Researcher: The target is ribosomal RNA large subunit methyltransferase H from Thermodesulfobacteriota.

Target sequence: MRWPNTLKIVIPGKLKFPFIKDGVCFYEMRLKNYVSFSLEERKVAKAKDPEIMKQNEGKALLRGQEKAFIIALDERGKEFTSKEWAEYLEDLLQREKEISFLIGGAYGLSQEVLNEAHLKLSLSRFTLGHEIAVLVLCEQLYRAFTIIAGEPYHK

Starting minibinder: NEEAELTQEMLEELRDMVDKAKDFNPEAIRVPIYWMEKWAEKNKDREDLKEELRDIQELIEEYKKKLQ

The two are predicted to dock like this:
């Protein structure tokens, strides 16, 4: 591993779609060449009320994140070009030991998660489906590390 | 039937993604297409996945139209 940091993506529940699992697996294997990387699929107490479910998901996402730099995926968050993102990520890796990406479920992220986030990150100007967001984030992280390392992948 | 429910849930989520991809980042569309195509090719001979393969191919084509 080139970077001593811990980088993780945390989601409520499990990935279901086979093509998502395939893509996430591919990028995860490559990310581990750059950093200590993991995807955490956390169990969430089920609720019928969407707002209570969202709150339960938020609590599960935030558990044990007290020392992490929290990046919440939010369509209204900050957008970066691939180069800008790579530069931002490289600066974070020099300053933050643990970096945690939090992605909401079907109902989105709770206000508690949004309030605790140090950065709100947007992958697109439209709302991505939960599992698509995980896949796209994995690819964008891999792309950023290749830019930082000066390796062939990015355009 | 559990398989039928999974197919409907999968189709609905992917349809919603396609419908919302109006003013979009091309990577948010291109990356899912790549992995849908890889999965479809890997599983092209699976008779137990025939309907999922058809539904995925339709969504791939709809996505590709939005990149035009």
């Amino acid at each position: 591993m080139r970077w001593p940091n811990t980088l993780k993506i945390v989601i409520p529940g499990k990935l279901k779609f086979p093509f998502i699992k395939d893509g996430v697996c591919f990028y995860e294997m490559r990310l581990k060449n750059y950093v200590s990387f993991s995807l955490e699929e956390r169990k969430v107490a089920k609720a019928k009320d969407p707002e209570i479910m969202k709150q339960n998901e938020g609590k599960a996402l935030l558990r044990g994140q007290e020392k992490a730099f929290i990046i919440a995926l939010d369509e209204r968050g900050k957008e970066f070009t691939s180069k800008e993102w790579a530069e931002y990520l490289e600066d974070l890796l020099q300053r933050e030991k643990e970096i945690s990406f939090l992605i909401g479920g079907a109902y989105g992220l709770s206000q508690e998660v949004l309030n605790e986030a140090h950065l709100k990150l947007s992958l697109s100007r439209f709302t991505l489906g939960h599992e698509i967001a995980v896949l796209v984030l994995c690819e964008q992280l891999y792309r950023a590390f290749t830019i930082i390392a000066g390796e062939p992948y990015h355009k | 039937n559990e398989e039928a429910e999974l197919t409907q849930e999968m189709l609905e989520e992917l349809r919603d993604m396609v419908d919302k991809a109006k003013d979009f980042n091309p990577e948010a569309i291109r990356v899912p297409i790549y992995w849908m195509e890889k999965w479809a090719e890997k599983n092209k001979d699976r008779e137990d996945l025939k309907e999922e393969l058809r539904d995925i191919q339709e969504l791939i084509e709809e996505y590709k139209k939005k990149l035009q």

Modeller: The structures and binding outcomes discussed here are all computed, not measured.

Researcher: The first candidate is F24->Y. F24 sits in a binder loop, against target F126. What does adding a hydroxyl do?

Modeller: It ranks about level with the start, which remains the best design so far. The tyrosine no longer packs against target F126 and only grazes R125, suggesting that this ring contact is dispensable.

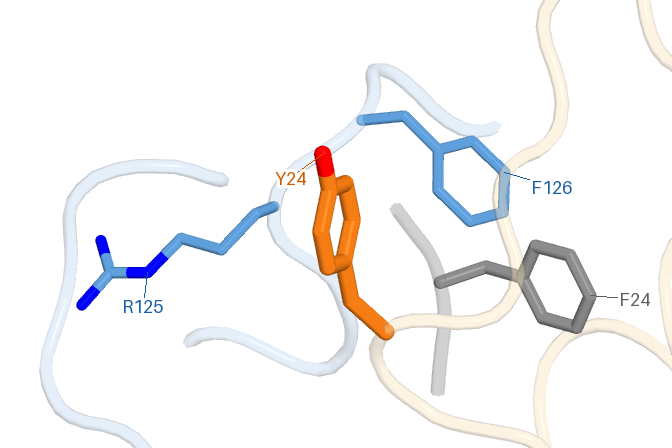
F24->Y near target R125 and F126, with the old side chain gray, the new one orange and target residues blue. Each close-up shows one of several predicted models, with close polar atoms joined by dashes; a bond that most other predictions lack is treated as absent in the text.

Researcher: What about L59->F, in the binder's third helix? The leucine has no stable contact with the target.

Modeller: That ranks higher and becomes the best design so far. The phenylalanine makes no stable contact either. Elsewhere, binder L6 gains target K16 and F17, while binder P32 loses target V136 and binder W35 loses target F19. The larger ring may adjust how the binder's helices pack together, but the contacts don't establish a cause.

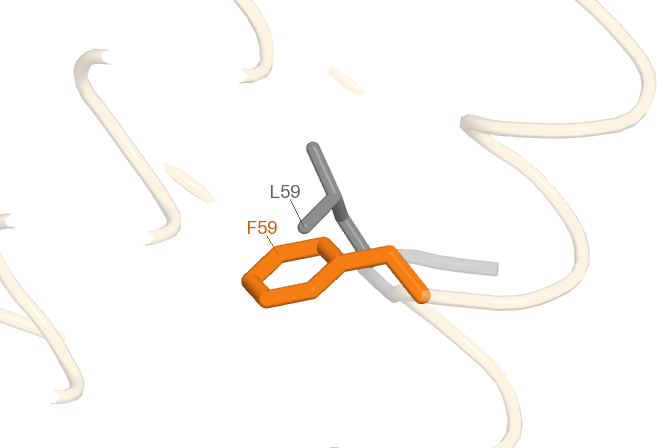
L59->F, with the old binder laid onto the new pose and no target residue close enough to draw.

Researcher: With F59 in place, how does N25->D fare? This asparagine, at the start of the second helix, hydrogen bonds to the backbone of target L123.

Modeller: The swap is computed to be unfavorable and is dropped. D25 has no lasting target contact. Aspartate lacks asparagine's donor group, so the lost hydrogen bond may be a cost in this setting.

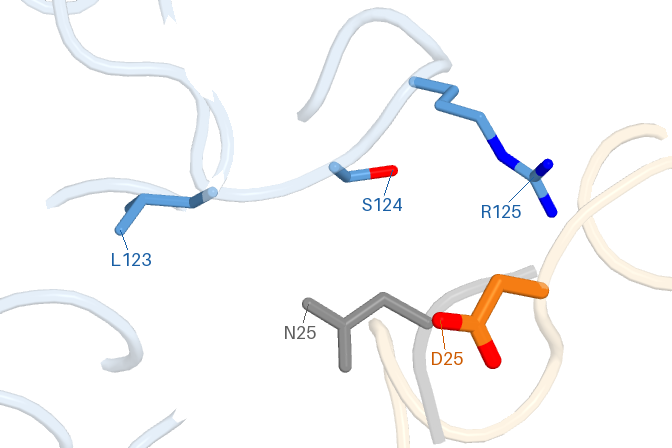
N25->D beside target L123, S124 and R125.

Researcher: And P32->V? The proline lies in the second helix and rests on target I132.

Modeller: The ranking hardly moves, so P32 stays. Valine also touches target I132, but the pose shifts: binder E13 forms a salt bridge with target K16, while binder L6 lets go of K16 and F17. Gains and losses may cancel in this particular design.

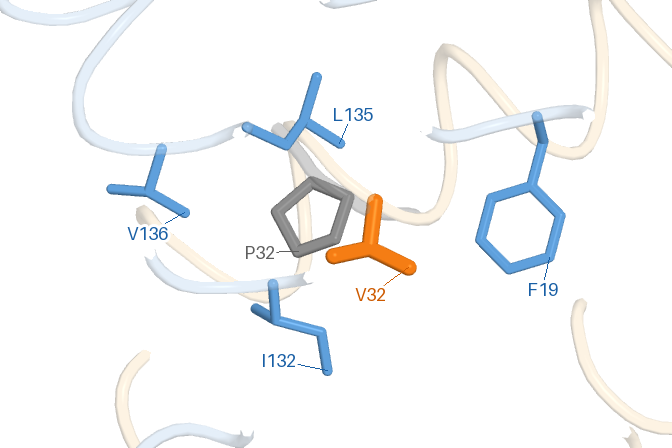
P32->V among target F19, I132, L135 and V136.

Researcher: Consider A28->V/K66->Q. A28, in the second helix, just brushes target L123, S124 and V136. K66, in the third, has no stable target contact.

Modeller: The pair is computed to be neutral and isn't kept. V28 packs against target S124 and L128, and Q66 stays off the interface. Binder M10 and L14 lose target P18 and F19 respectively, which perhaps offsets the added packing.

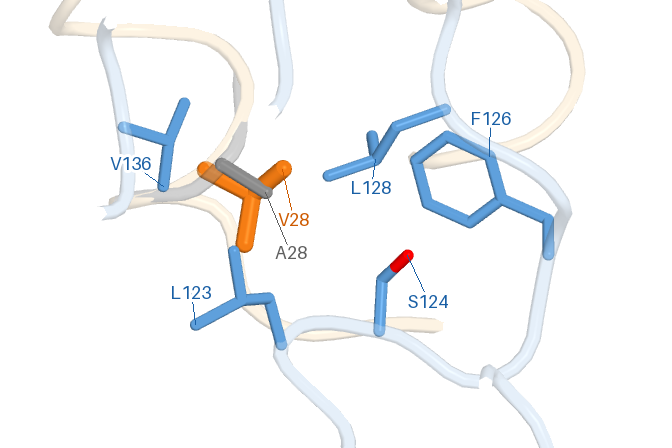
A28->V with target L123, S124, F126, L128 and V136.

Researcher: K20 in the first helix lies against target F126. What happens with K20->A?

Modeller: It ranks lower, so the lysine stays. Alanine scarcely reaches target F126, although binder A28 and I29 now touch that ring. Lysine's long hydrocarbon stem can cover an aromatic surface, and a methyl group is probably too short to replace it.

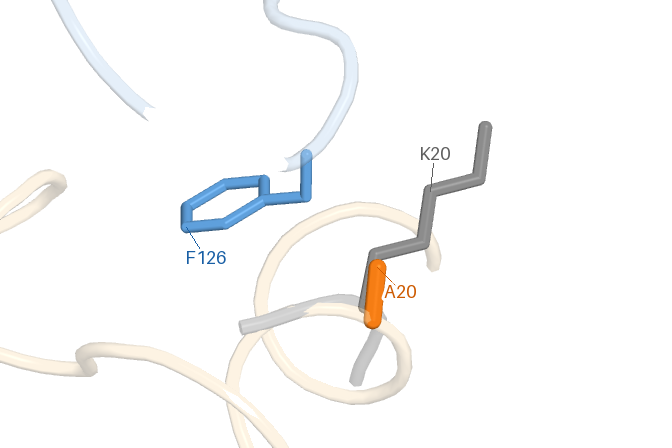
K20->A next to target F126.

Researcher: How about L14->A, also in the first helix? The leucine packs against target F19.

Modeller: The ranking is essentially unchanged, and L14 is retained. Alanine has no stable target contact, but binder I29 picks up target F126 and binder P32 regains target V136. The interface seems able to compensate for this leucine.

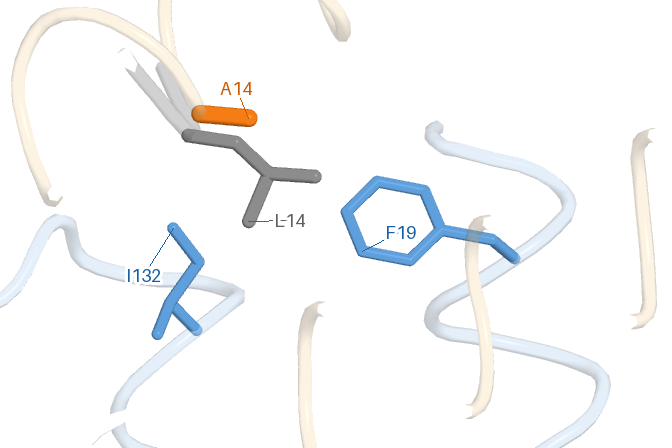
L14->A near target F19 and I132.

Researcher: Take N25->H/P32->W. N25 makes the hydrogen bond to target L123, and P32 sits on target I132.

Modeller: Together they are computed to be unfavorable, and neither is kept. H25 touches target S124 without the hydrogen bond, and W32 spans target F19 and I132. The pose shifts, pulling binder M10 off target P18 and F19. The bulky tryptophan or the missing bond could be responsible, and this candidate can't separate them.

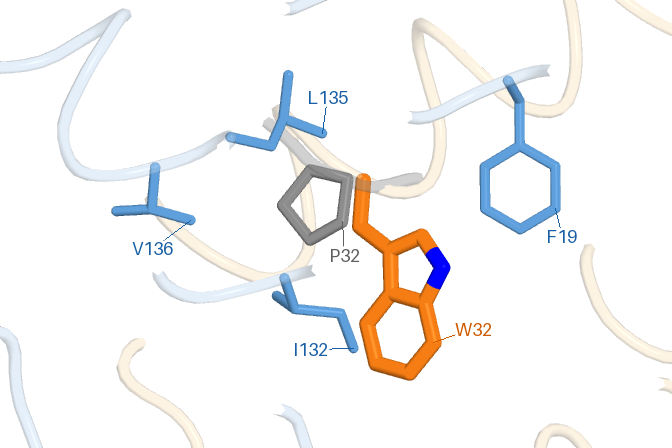
P32->W among target F19, I132, L135 and V136.

Researcher: L6, in the loop near the binder's N-terminus, touches target K16, F17 and P18. What does L6->F give?

Modeller: A candidate that ranks lower and is set aside. F6 keeps target K16 and F17 but misses P18. Binder M10, E13 and L14 also lose target P18, F17 and F19 respectively. The rigid ring may fit less well than leucine and disturb the first helix.

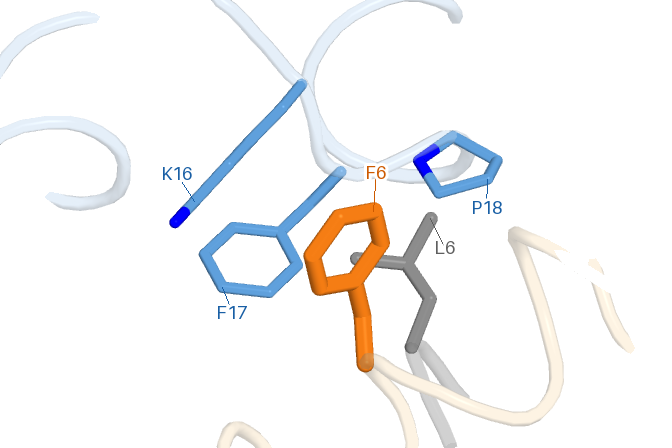
L6->F beside target K16, F17 and P18.

Researcher: What about K20->M/W35->N? K20 covers target F126. W35, in the second helix, packs against target D22, G23, F26, Y27 and L135, and hydrogen bonds to Y27.

Modeller: This ranks far lower and is discarded. M20 has no stable target contact, and N35 retains only target L135. A small polar side chain can't cover the surface that tryptophan's broad ring does, so I suspect W35->N most. Neither swap is tested alone, though, and position 20 also loses its contact.

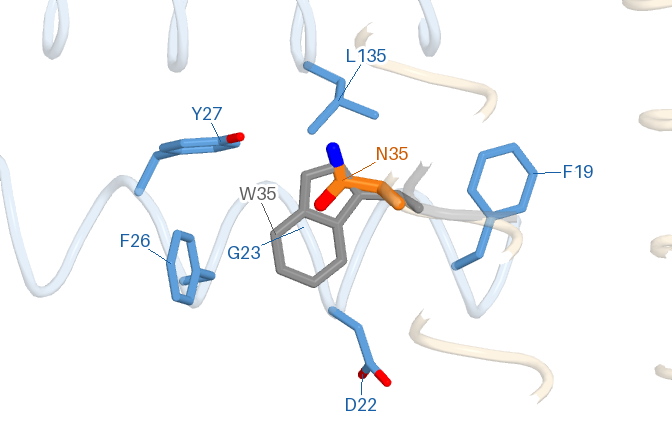
W35->N facing target F19, D22, G23, F26, Y27 and L135.

Researcher: M17 in the first helix reaches target F126, L128 and I132. How does M17->W compare?

Modeller: It is computed to be unfavorable, so methionine stays. Tryptophan keeps target L128 and I132 but loses F126, and binder M10 comes off target P18 and F19. A flexible chain probably follows this uneven hydrophobic surface better than a large flat ring.

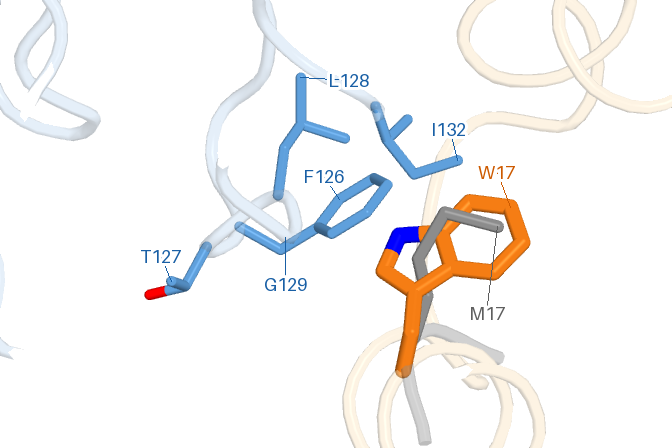
M17->W with target F126, T127, L128, G129 and I132, the old binder laid onto the new pose.

Researcher: Now N25->D/P26->A. N25 has its hydrogen bond to target L123, and its neighbor P26 has no stable target contact.

Modeller: The pair ranks higher and joins F59 in the best design so far. D25 only grazes target F126, A26 makes no stable contact, and binder R30 comes near the similarly charged target R143, so these contacts don't explain the gain.

Since N25->D alone ranks lower on the same background, P26->A makes the difference when aspartate is present. Aspartate can cap the start of a helix, and replacing proline may let that turn settle differently. P26->A isn't tested by itself.

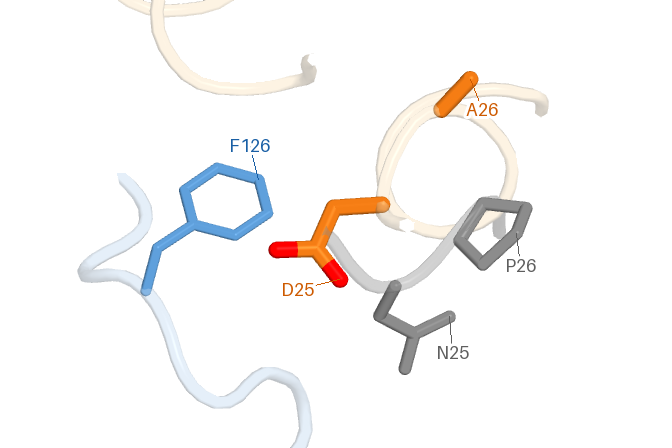
N25->D/P26->A near target F126, with the old binder laid onto the new pose.

Researcher: On that design, what does P32->V/K66->Q do? P32 now packs against target I132, L135 and V136, while K66 still has no stable target contact.

Modeller: It is computed to be strongly unfavorable and isn't carried forward. V32 holds only target I132, although binder A28 gains target V136. Q66 stays clear of the target. Poorer packing at position 32 is a plausible cause, but the glutamine may contribute indirectly.

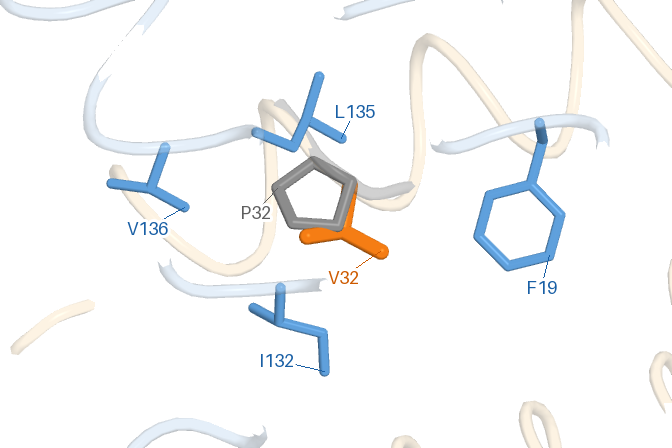
P32->V with target F19, I132, L135 and V136.

Researcher: And P32->V/K44->P? P32 has the same hydrophobic partners, and K44 is in a binder loop with no stable target contact.

Modeller: This ranks much lower too, and both swaps are dropped. V32 touches target F19 and I132 but loses L135 and V136, and binder M17 trades target I132 for L128. P44 doesn't engage the target, though proline could constrain the loop and add to the penalty.

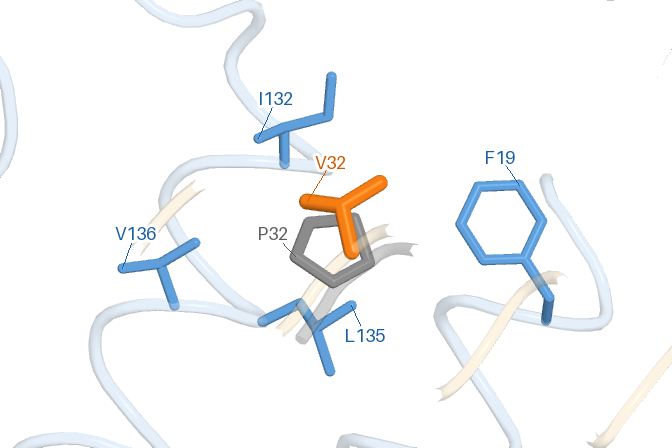
P32->V alongside target F19, I132, L135 and V136.

Researcher: How about A28->V/P32->V? A28 now rests on target F126, and P32 on target I132, L135 and V136.

Modeller: The combination is computed to be unfavorable, leaving the best design so far unchanged. V28 moves to target L128 and V136, while V32 touches only target F19. A new salt bridge between binder E9 and target K16 apparently doesn't make up for the rearranged packing.

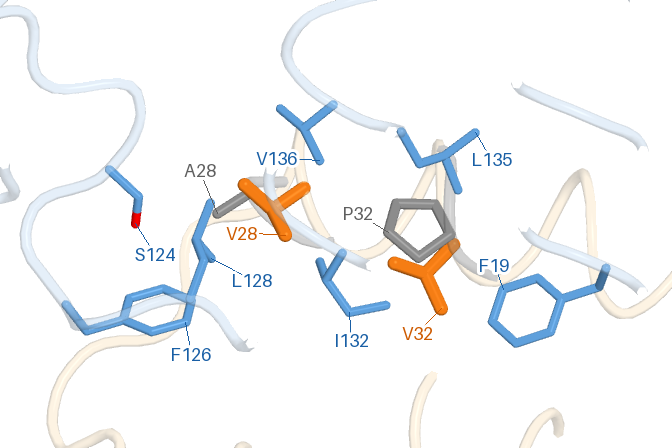
A28->V/P32->V among target F19, S124, F126, L128, I132, L135 and V136.

Researcher: What does P32->V do alone in this design, where the proline sits against target I132, L135 and V136?

Modeller: It ranks lower, so proline stays. Valine gives up those residues for target F19. The same swap is neutral before N25->D/P26->A, when proline packs only against target I132, which suggests that proline matters more once it is fully seated. The larger drops with K66->Q or K44->P hint that those swaps add costs of their own alongside valine.

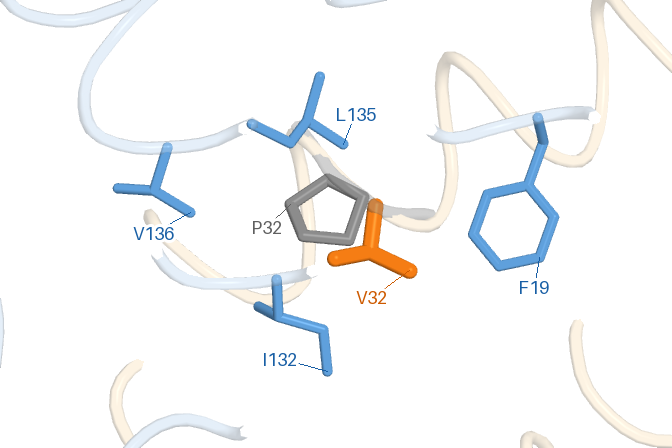
P32->V on its own, near target F19, I132, L135 and V136.

Researcher: Which design is best overall?

Modeller: The one carrying N25->D/P26->A/L59->F. It ranks far higher than the start, and its interface is predicted with confidence. None of its new side chains packs firmly against the target, so their benefit is probably indirect.

Final sequence: NEEAELTQEMLEELRDMVDKAKDFDAEAIRVPIYWMEKWAEKNKDREDLKEELRDIQEFIEEYKKKLQ

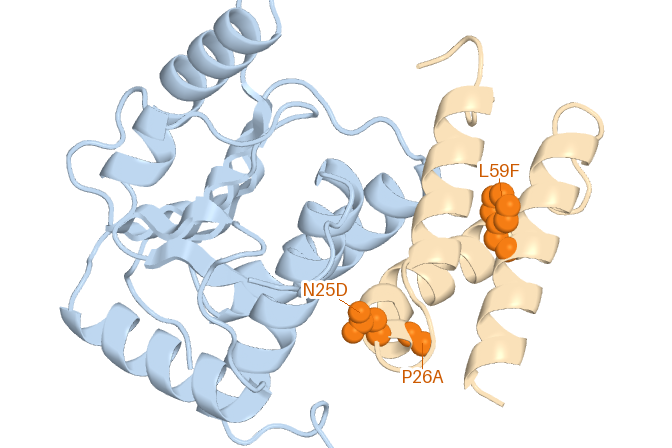
The whole final complex, with the target pale blue, the binder pale orange and side chains that differ from the start as orange spheres.

Researcher: What does this target want from a binder?

Modeller: The predictions favor a well-fitted, mostly hydrophobic face. At its center, binder W35 lays a large aromatic ring across target F19, G23, F26, Y27 and L135, with a hydrogen bond to Y27. Compact P32 sits against target I132, L135 and V136, beside binder V31. Binder M36 and W39 also cover target F19, and binder K42 forms a salt bridge with target D22, though V31, M36, W39 and K42 are never varied.

Around that center, the predictions favor leucine at binder position 6 for target F17 and P18, flexible methionine at 17 for target I132, and lysine's long stem at 20 for target F126. Binder positions 14 and 24 look more tolerant. They also favor F59 within the binder, and D25 when paired with A26.

They weigh against bulkier rings at 6 or 17, alanine at 20, aspartate at 25 with proline still at 26, and valine in place of a well-seated P32. Shrinking W35 to a polar residue also looks costly, although that evidence comes from a paired swap.